# Fitting a nanobody to a PTS sugar transporter subunit

A methionine, long and greasy, sits in a loop of the target just ahead of two glycines. Glycine has no side chain, so what a binder meets there is bare backbone, with a helix close by. The target is PTS sugar transporter subunit IIA from Sneathia, possibly one domain of it, and the binder is a nanobody. Every structure and outcome here comes from computation, not from experiment.

Target sequence: MYGVIVTAHGSLATGLESALKLVNGEMKNVKYCNFLETYTSEDIKEKIKKAIQELEDYEGIFILTDIMGGTPSNQAVLLSQNEKNIKVLGGVNFSMLYAAANAEGNMEVALKDILEEFKEVIGYFGQEEKSSEQALFSDGI

Starting nanobody: QVQLQESGGGLVQPGGSLRLSCAASGSLSDLYFVGWYRQPPGKQREWVATILSSGLTDYADSVKGRFAISRDNAKNTVYLQMNDLKPEDTAVYYCNAGSRVGFSWGQGTQVTVSS

Here is the predicted structure of the unmutated complex.
């Protein structure tokens, strides 16, 4: 069982919390850090740092961020430098959170599985060819 | 993996300016972001500035108004213009970049601000 931290702009992190509680109930291994309009980069860093400390008894921590290169992501990357078992992911959605919160086994394998599941949940109804999903991501951000 | 190479560091007096360059081995259009970090002597690495693929920029409070990040897609290079430099800006400066396949770090370039 891994610790999970969701950190994102605005109230996205607690928005994902509300969805996860509805589907999966309360999960003790997940912490949520909103990057609110009034926060500085140091404010969000301290919130993430506290969440890491609260999850120190887990085998490792997945930090899920909304925008790669955004402030929550940058602070998470800095905090992960001194920790062997912290993995930082960008582009969080509900499926990524659900997969990370329920992850088991070897951390590198779990990371790979989370990233593969992320790719599989993007599509549209009426799809007759599997290439449509890739086009939504292949042009970058 | 994209490879990153910083340049433009050096010795400068307080109040002076430097422009750092971060050259990428591939197209900047394949990157979600490019960021600058610094590691002051005896301290942990800290974030300085980021430019997203959209062109949006953000800065650490300690450098706002003095530093400007920009990019030149034709040269596959991101710049950090550092003005009104102070002794506390002394550090090894690193660029990093993120893509669909992960993060890359450069080797670093030394900036020393000393009278």
């Amino acid at each position: 069982m891994y610790g999970v931290i969701v950190t994102a702009h605005g109230s996205l992190a607690t928005g994902l919390e509300s969805a996860l509680k509805l589907v999966n109930g309360e999960m003790k291994n997940v912490k949520y850090c909103n990057f609110l309009e009034t926060y500085t980069s140091e404010d969000i860093k301290e919130k993430i740092k506290k969440a890491i400390q609260e999850l120190e008894d887990y085998e490792g921590i997945f930090i899920l961020t909304d925008i790669m290169g955004g402030t929550p992501s940058n602070q998470a990357v800095l905090l992960s430098q001194n920790e062997k078992n912290i993995k930082v992911l960008g582009g969080v959605n509900f499926s990524m959170l659900y997969a990370a919160a329920n992850a088991e086994g070897n951390m590198e394998v779990a990371l790979k599985d989370i990233l593969e599941e992320f790719k599989e949940v993007i599509g549209y109804f009426g799809q007759e060819e599997k290439s449509s999903e890739q086009a939504l991501f292949s042009d970058g951000i | 993996q994209v490879q990153l190479q910083e340049s433009g560091g050096g010795l400068v007096q307080p109040g002076g300016s430097l422009r750092l360059s971060c050259a990428a081995s591939g197209s900047l259009s394949d990157l979600y972001f490019v960021g600058w970090y610094r590691q002051p002597p005896g301290k942990q690495r800290e974030w300085v500035a980021t430019i997203l693929s959209s062109g949006l920029t953000d800065y650490a409070d300690s450098v706002k108004g003095r530093f400007a990040i920009s990019r030149d897609n034709a040269k596959n290079t991101v710049y950090l213009q550092m003005n009104d430099l102070k002794p506390e800006d002394t550090a090894v400066y690193y660029c990093n970049a993120g893509s669909r396949v992960g993060f890359s770090w450069g080797q670093g370039t030394q900036v020393t601000v000393s009278s």

Residues are numbered sequentially along each chain, not by an antibody scheme. The target's loop holds Ile67, Met68, Gly69 and Gly70, and the helix after it presents Thr71, Asn74, Val77 and Leu78.

In the starting nanobody, Tyr32 and Phe33 of CDR1 lie against that methionine. CDR2 covers the target's Gly69 with Thr50 and Leu52, while Thr50 and Asp58 hydrogen-bond to the helix. Phe103 of CDR3 spans the target's Met68 and Val77, and framework residues Tyr37, Arg45 and Trp47 add further contact. Every swap is in the nanobody, and each mutant is made from and compared with the current lead, initially this design.

## 1. What does L31P/F33N/L52I do to the starting design?

The mutant is less likely to bind, by the model, and has no reliable pose. Leu31 has no lasting contact to lose, but Phe33 covers the target's Met68 and Gly69, and Leu52 also rests on Gly69. A small polar asparagine may cover this patch poorly, though a stiffening proline or isoleucine's different branching could also be responsible.

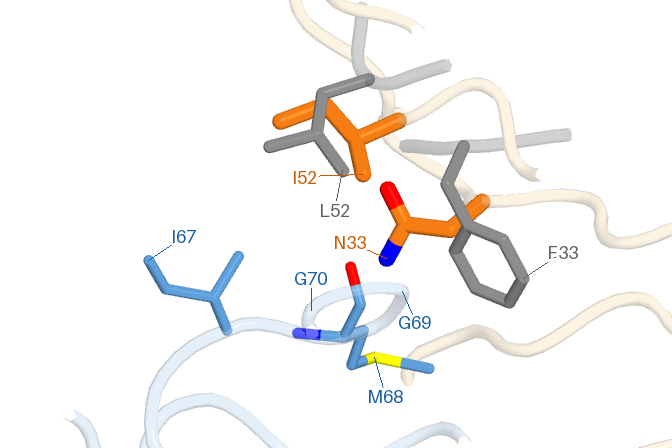
L52I and F33N beside the target's Met68 and Gly69, with old side chains gray, new ones orange and target residues blue. Each close-up shows one of several predicted models, with close polar atoms joined by dashes; the description keeps to bonds found in a majority of the models.

## 2. How does Y32N/F103I fare, with two aromatic rings removed?

The model finds it more likely to bind, and it becomes the current lead. Asn32 still touches the target's Met68, while Ile103 keeps Val77 and lets go of Met68. The nanobody's Asp61 now meets the target's Thr40, although its Arg100 comes near the like-charged target Lys119. Compact isoleucine may suit the valine, but neither swap can be credited alone.

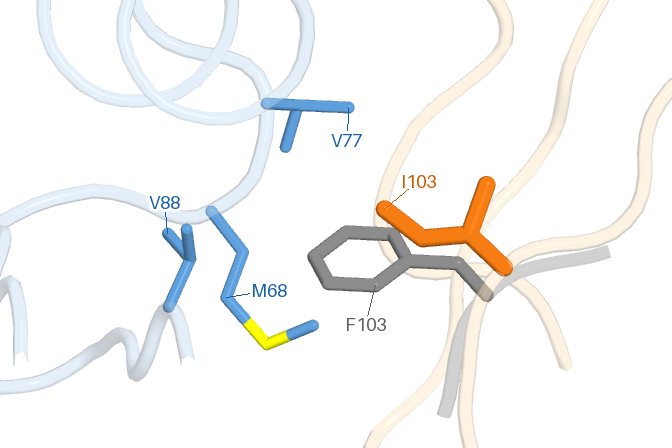
F103I near the target's Met68, Val77 and Val88.

## 3. What follows from N32Y/D58N/V101D?

Binding becomes far less likely, by the model, and no dependable pose emerges. In the lead, Asn32 touches the target's Met68, Asp58 hydrogen-bonds to its Thr71, and Val101 makes no steady contact. Asparagine can also form hydrogen bonds, so the contacts leave this drop unexplained.

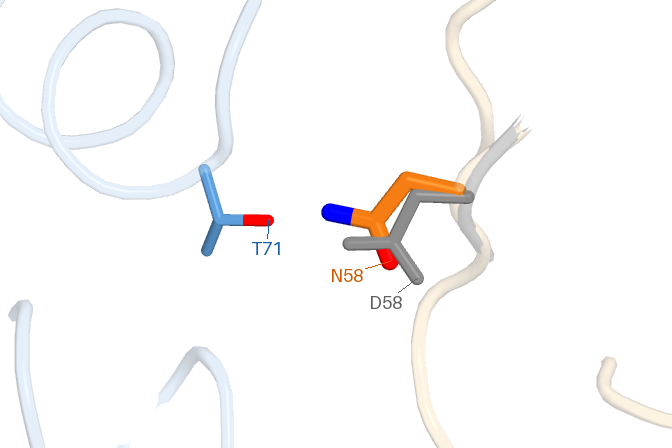
D58N, laid onto the earlier design's pose, beside the target's Thr71.

## 4. How does CDR2 respond to T50V/D58Q?

The model rates this mutant far less likely to bind and cannot place it with confidence. Valine has threonine's shape but lacks the hydroxyl for bonding to the target's Asn74. Glutamine reaches farther than aspartate and may overshoot the target's Thr71.

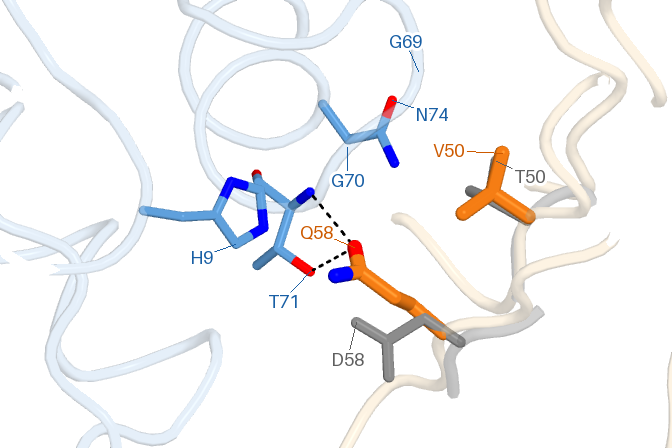
T50V and D58Q near the target's Gly69, Thr71 and Asn74.

## 5. Where does F33S/D58R/R100K leave the nanobody?

It is far less likely to bind, by the model, and its position is uncertain. Serine removes the ring over the target's Met68 and Gly69, and arginine puts a long positive chain where a short acid bonds to Thr71. Lys100 retains the positive charge that lies near the target's Lys119 in the lead.

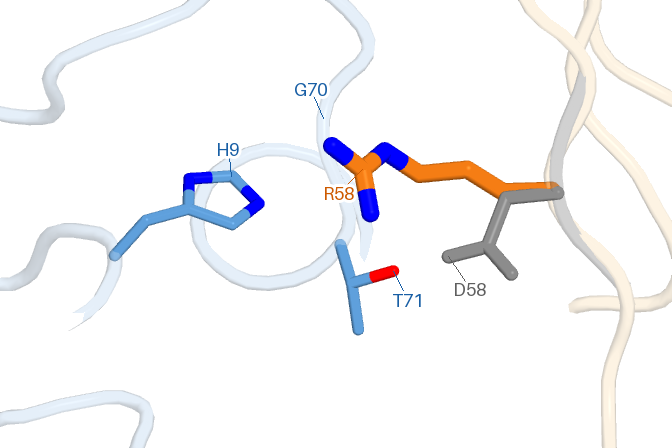
D58R, laid onto the earlier design's pose, near the target's His9, Gly70 and Thr71.

## 6. What about F33L/L52I/I103L, all hydrophobic exchanges?

The predicted chance of binding falls sharply, with no trustworthy pose. The original side chains rest on the target's Met68, Gly69 and Val77. Their replacements are greasy too, so shape probably matters somewhere among these positions.

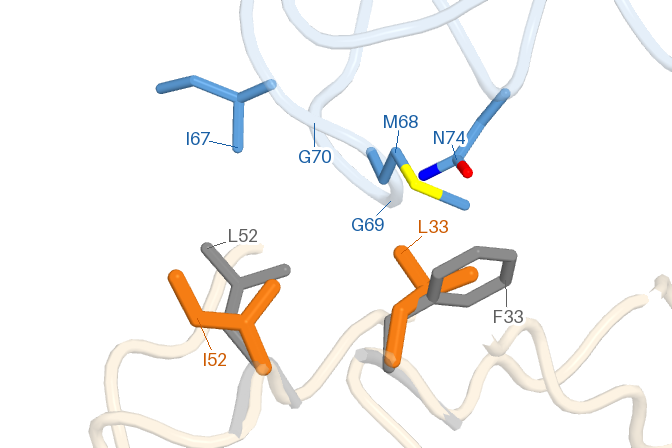
F33L and L52I, laid onto the earlier design's pose, along the target's Ile67 to Gly70.

## 7. How does N32F/F33W/D58G compare with the lead?

By the model it is much less likely to bind, and it finds no settled position. Both CDR1 residues touching the target's Met68 grow larger, which may crowd the loop. Glycine at 58 also leaves no side chain to bond with the target's Thr71.

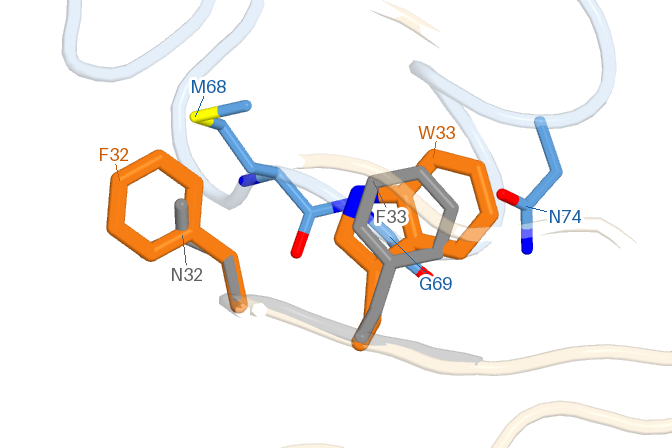
F33W and N32F, laid onto the earlier design's pose, near the target's Met68, Gly69 and Asn74.

## 8. What happens when F33G/L52Y moves a ring from CDR1 to CDR2?

The model makes binding far less likely and offers no convincing pose. The nanobody's Phe33 and Leu52 both lie on the target's Gly69. Removing one side chain may leave a gap that enlarging the other cannot fill.

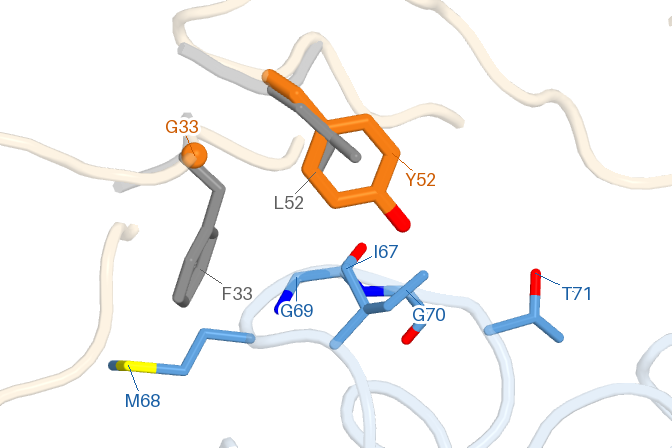
L52Y and F33G, laid onto the earlier design's pose, along the target's Ile67 to Thr71.

## 9. What do the two amides of L52N/D58N do?

This mutant is far more likely to bind, by the model, and takes over as the current lead. Where Leu52 only rests on the target's Gly69, Asn52 hydrogen-bonds to the backbone of Met68. Asn58 keeps the bond to the target's Thr71 and adds one to the Gly69 backbone. Asparagine can donate a hydrogen bond to an exposed carbonyl, which the leucine and charged aspartate side chains cannot, and this plausibly suits the loop.

Their neighbours adjust too. Phe33 leaves the target's loop for Val77, Thr50 settles against Asn74, and Tyr37 redirects its Asn74 bond to the backbone. D58N also appears in mutant 3, so its value may depend on its company.

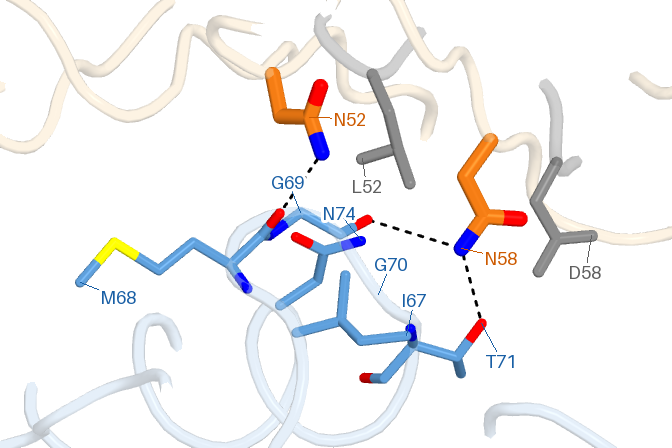
L52N and D58N beside the target's Met68, Gly69, Thr71 and Asn74.

## 10. What changes with N32Y/N52M?

The nanobody becomes less likely to bind, by the model. Tyr32 touches the target's Met68 as Asn32 does, but Met52 trades the backbone bond for contact with Ile67 and Gly69. Asn58 loses its bond to the target's Gly69, Thr50 eases off Asn74, and Phe33 slips from Val77 back to Gly69. The two CDR2 asparagines may therefore support each other.

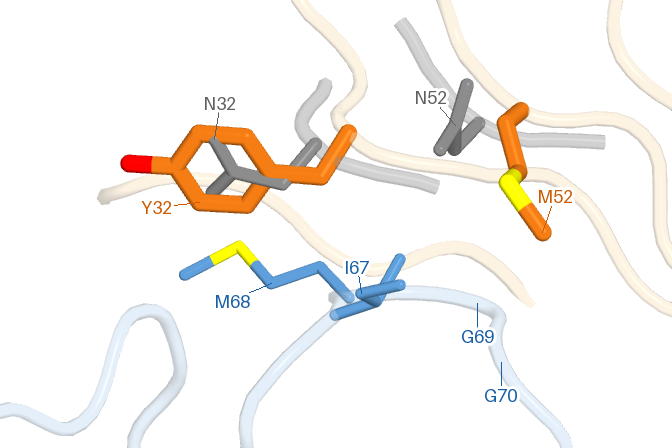
N52M and N32Y beside the target's Ile67 to Gly70.

## 11. And F33M/T50A/N58D?

The model judges it far less likely to bind. Met33 lies on the target's Met68 and Gly69 instead of Val77, and Ala50 keeps Gly69 but loses Asn74. Asp58 bonds to the side chain and backbone of the target's Thr71, yet no longer to Gly69. Holding Thr71 apparently cannot offset these losses.

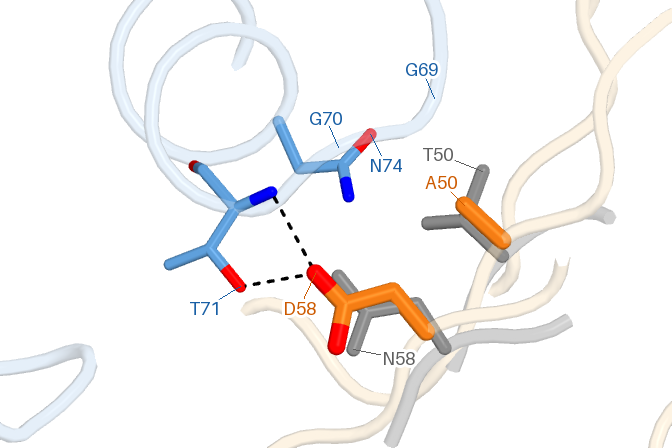
N58D and T50A near the target's Gly69, Thr71 and Asn74.

## 12. How does the site receive F33Y/T50D?

Modelled binding is much less likely, and the pose is unresolved. Tyrosine adds a hydroxyl to the ring touching the target's nonpolar Val77. Aspartate brings a charge to where Thr50 fits against the target's Gly69 and Asn74. Either group could be costly to shield from water.

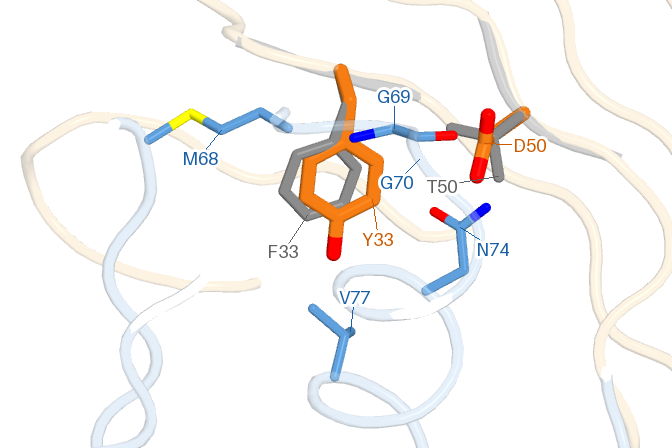
F33Y and T50D, laid onto the earlier design's pose, near the target's Gly69, Asn74 and Val77.

## 13. What is the effect of T50E/N58D/I103L?

By the model, the mutant is far less likely to bind, with no clear placement. Two acids replace neutral partners of the target's Gly69, Thr71 and Asn74, and they may repel each other as well as the loop's carbonyls. Leucine also changes the shape offered to the target's Val77.

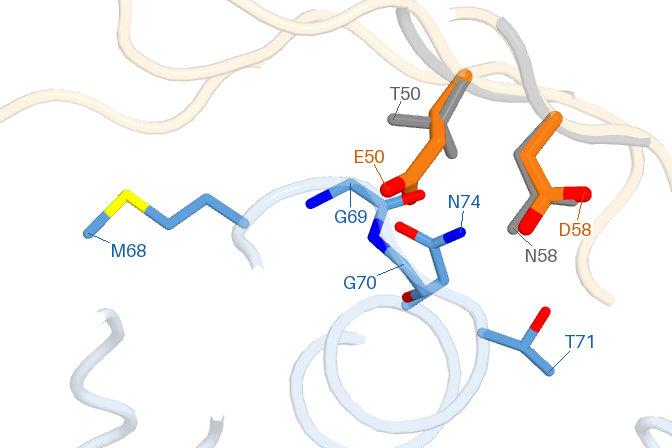
N58D and T50E, laid onto the earlier design's pose, near the target's Gly69, Thr71 and Asn74.

## 14. How does N58L/N96P turn out?

It comes out far less likely to bind in the model, without a secure pose. Leucine is close to asparagine in size, but its side chain cannot hydrogen-bond to the target's Gly69 or Thr71. The nanobody's Asn96 only grazes the target's Val77, though proline there could distort the base of CDR3.

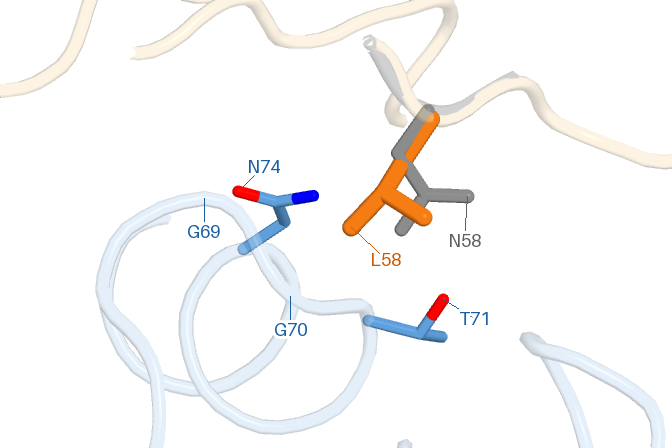
N58L, laid onto the earlier design's pose, near the target's Gly69, Thr71 and Asn74.

## 15. What do we get from N32I/F33M/N58S?

We get a mutant that is far less likely to bind, by the model. Ile32 still touches the target's Met68, and Met33 reaches both Gly69 and Val77. Ser58 keeps the bond to the target's Gly69 backbone but exchanges Thr71 for Asn74. The nanobody's Asp61 gains a bond to the target's Ser41 backbone, while its Trp105 loses Gln81. With so much retained, the contacts only partly explain the drop.

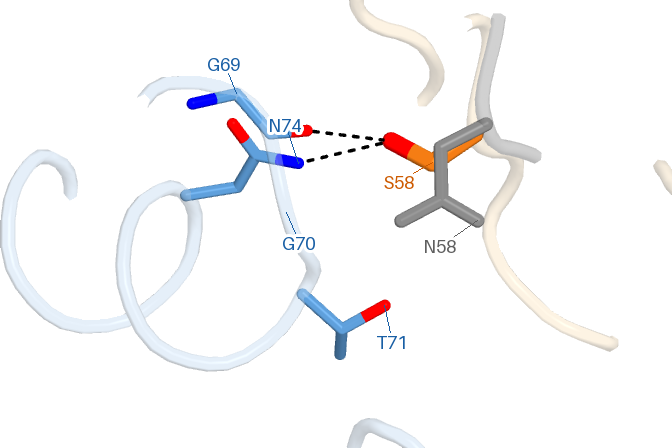
N58S near the target's Gly69, Thr71 and Asn74.

## 16. What comes of N52M/I103F?

The model puts the chance of binding far lower and gives no firm pose. As in mutant 10, methionine removes the amide that bonds to the target's Met68 backbone. Phenylalanine restores the original ring beside the target's Val77, where it may not fit the present arrangement.

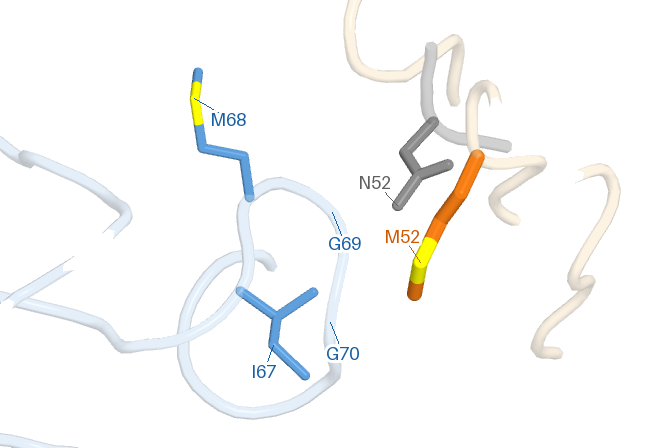
N52M beside the target's Ile67 to Gly70.

## 17. How does the interface take F33W/T50Y?

Binding is predicted to be far less likely, and the pose is doubtful. Tryptophan enlarges the ring on the target's Val77, and tyrosine replaces a small threonine tucked against Gly69 and Asn74. The added bulk may hold the nanobody away from the loop.

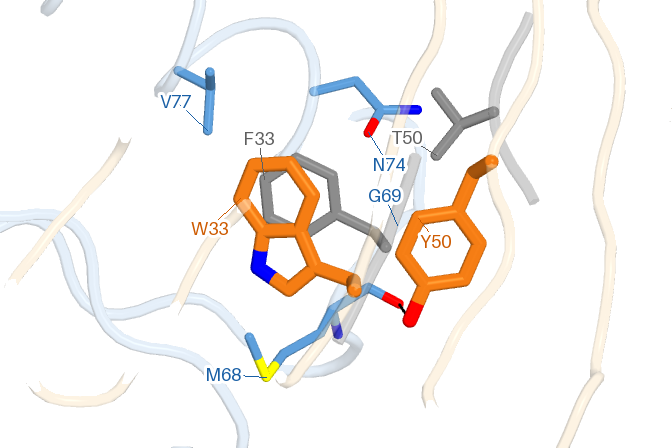
T50Y and F33W near the target's Met68, Gly69, Asn74 and Val77.

## 18. What does N32Y/R100P/V101D bring?

This mutant is more likely to bind, by the model, and becomes the current lead. Tyr32 touches the target's Met68 as Asn32 does, and positions 100 and 101 make no steady contact before or after. The contacts do not explain the gain, though proline might stiffen CDR3 helpfully. N32Y and V101D also appear in mutant 3, another sign that context matters.

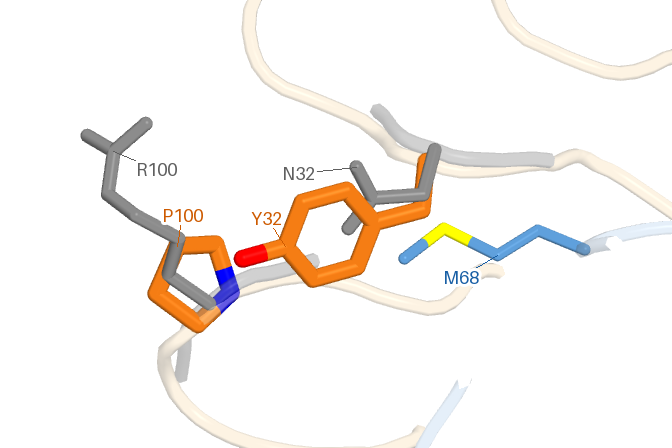
N32Y and R100P, shown with the target's Met68.

## What does this target want?

Mutant 18 is the best design overall. By the model it is far more likely to bind than the start, and its predicted interface is confident. It carries L52N/D58N/R100P/V101D/F103I, with position 32 back at tyrosine.

Final nanobody: QVQLQESGGGLVQPGGSLRLSCAASGSLSDLYFVGWYRQPPGKQREWVATINSSGLTNYADSVKGRFAISRDNAKNTVYLQMNDLKPEDTAVYYCNAGSPDGISWGQGTQVTVSS

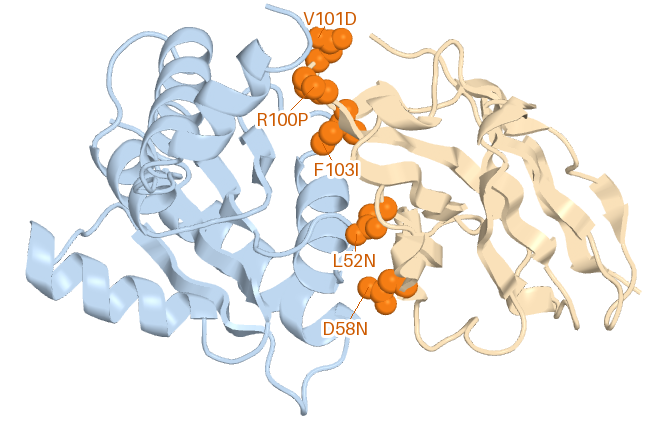
The whole final complex, with the target pale blue, the nanobody pale orange and side chains that differ from the start as orange spheres.

The predictions favor short, neutral hydrogen-bonding side chains in CDR2. Asn52 bonds to the target's Met68 backbone, Asn58 bridges its Gly69 backbone and Thr71, and Thr50 fits against Gly69 while bonding to Asn74.

Around this polar centre they favor hydrophobic cover, with the nanobody's Phe33 and Ile103 on the target's Val77. Position 32 touches the target's Met68 as either tyrosine or asparagine. The framework, never varied here, supplies Tyr37, Arg45, Trp47 and Trp105 against the target's Ser41, Asn74, Leu78 and Gln81.

The predictions argue against acids or bulk at nanobody position 50, greasy side chains at 52, losing the amide at 58 once Asn52 is present, and replacing Phe33. Because every mutant combines several swaps, these preferences are inferred from patterns across the series.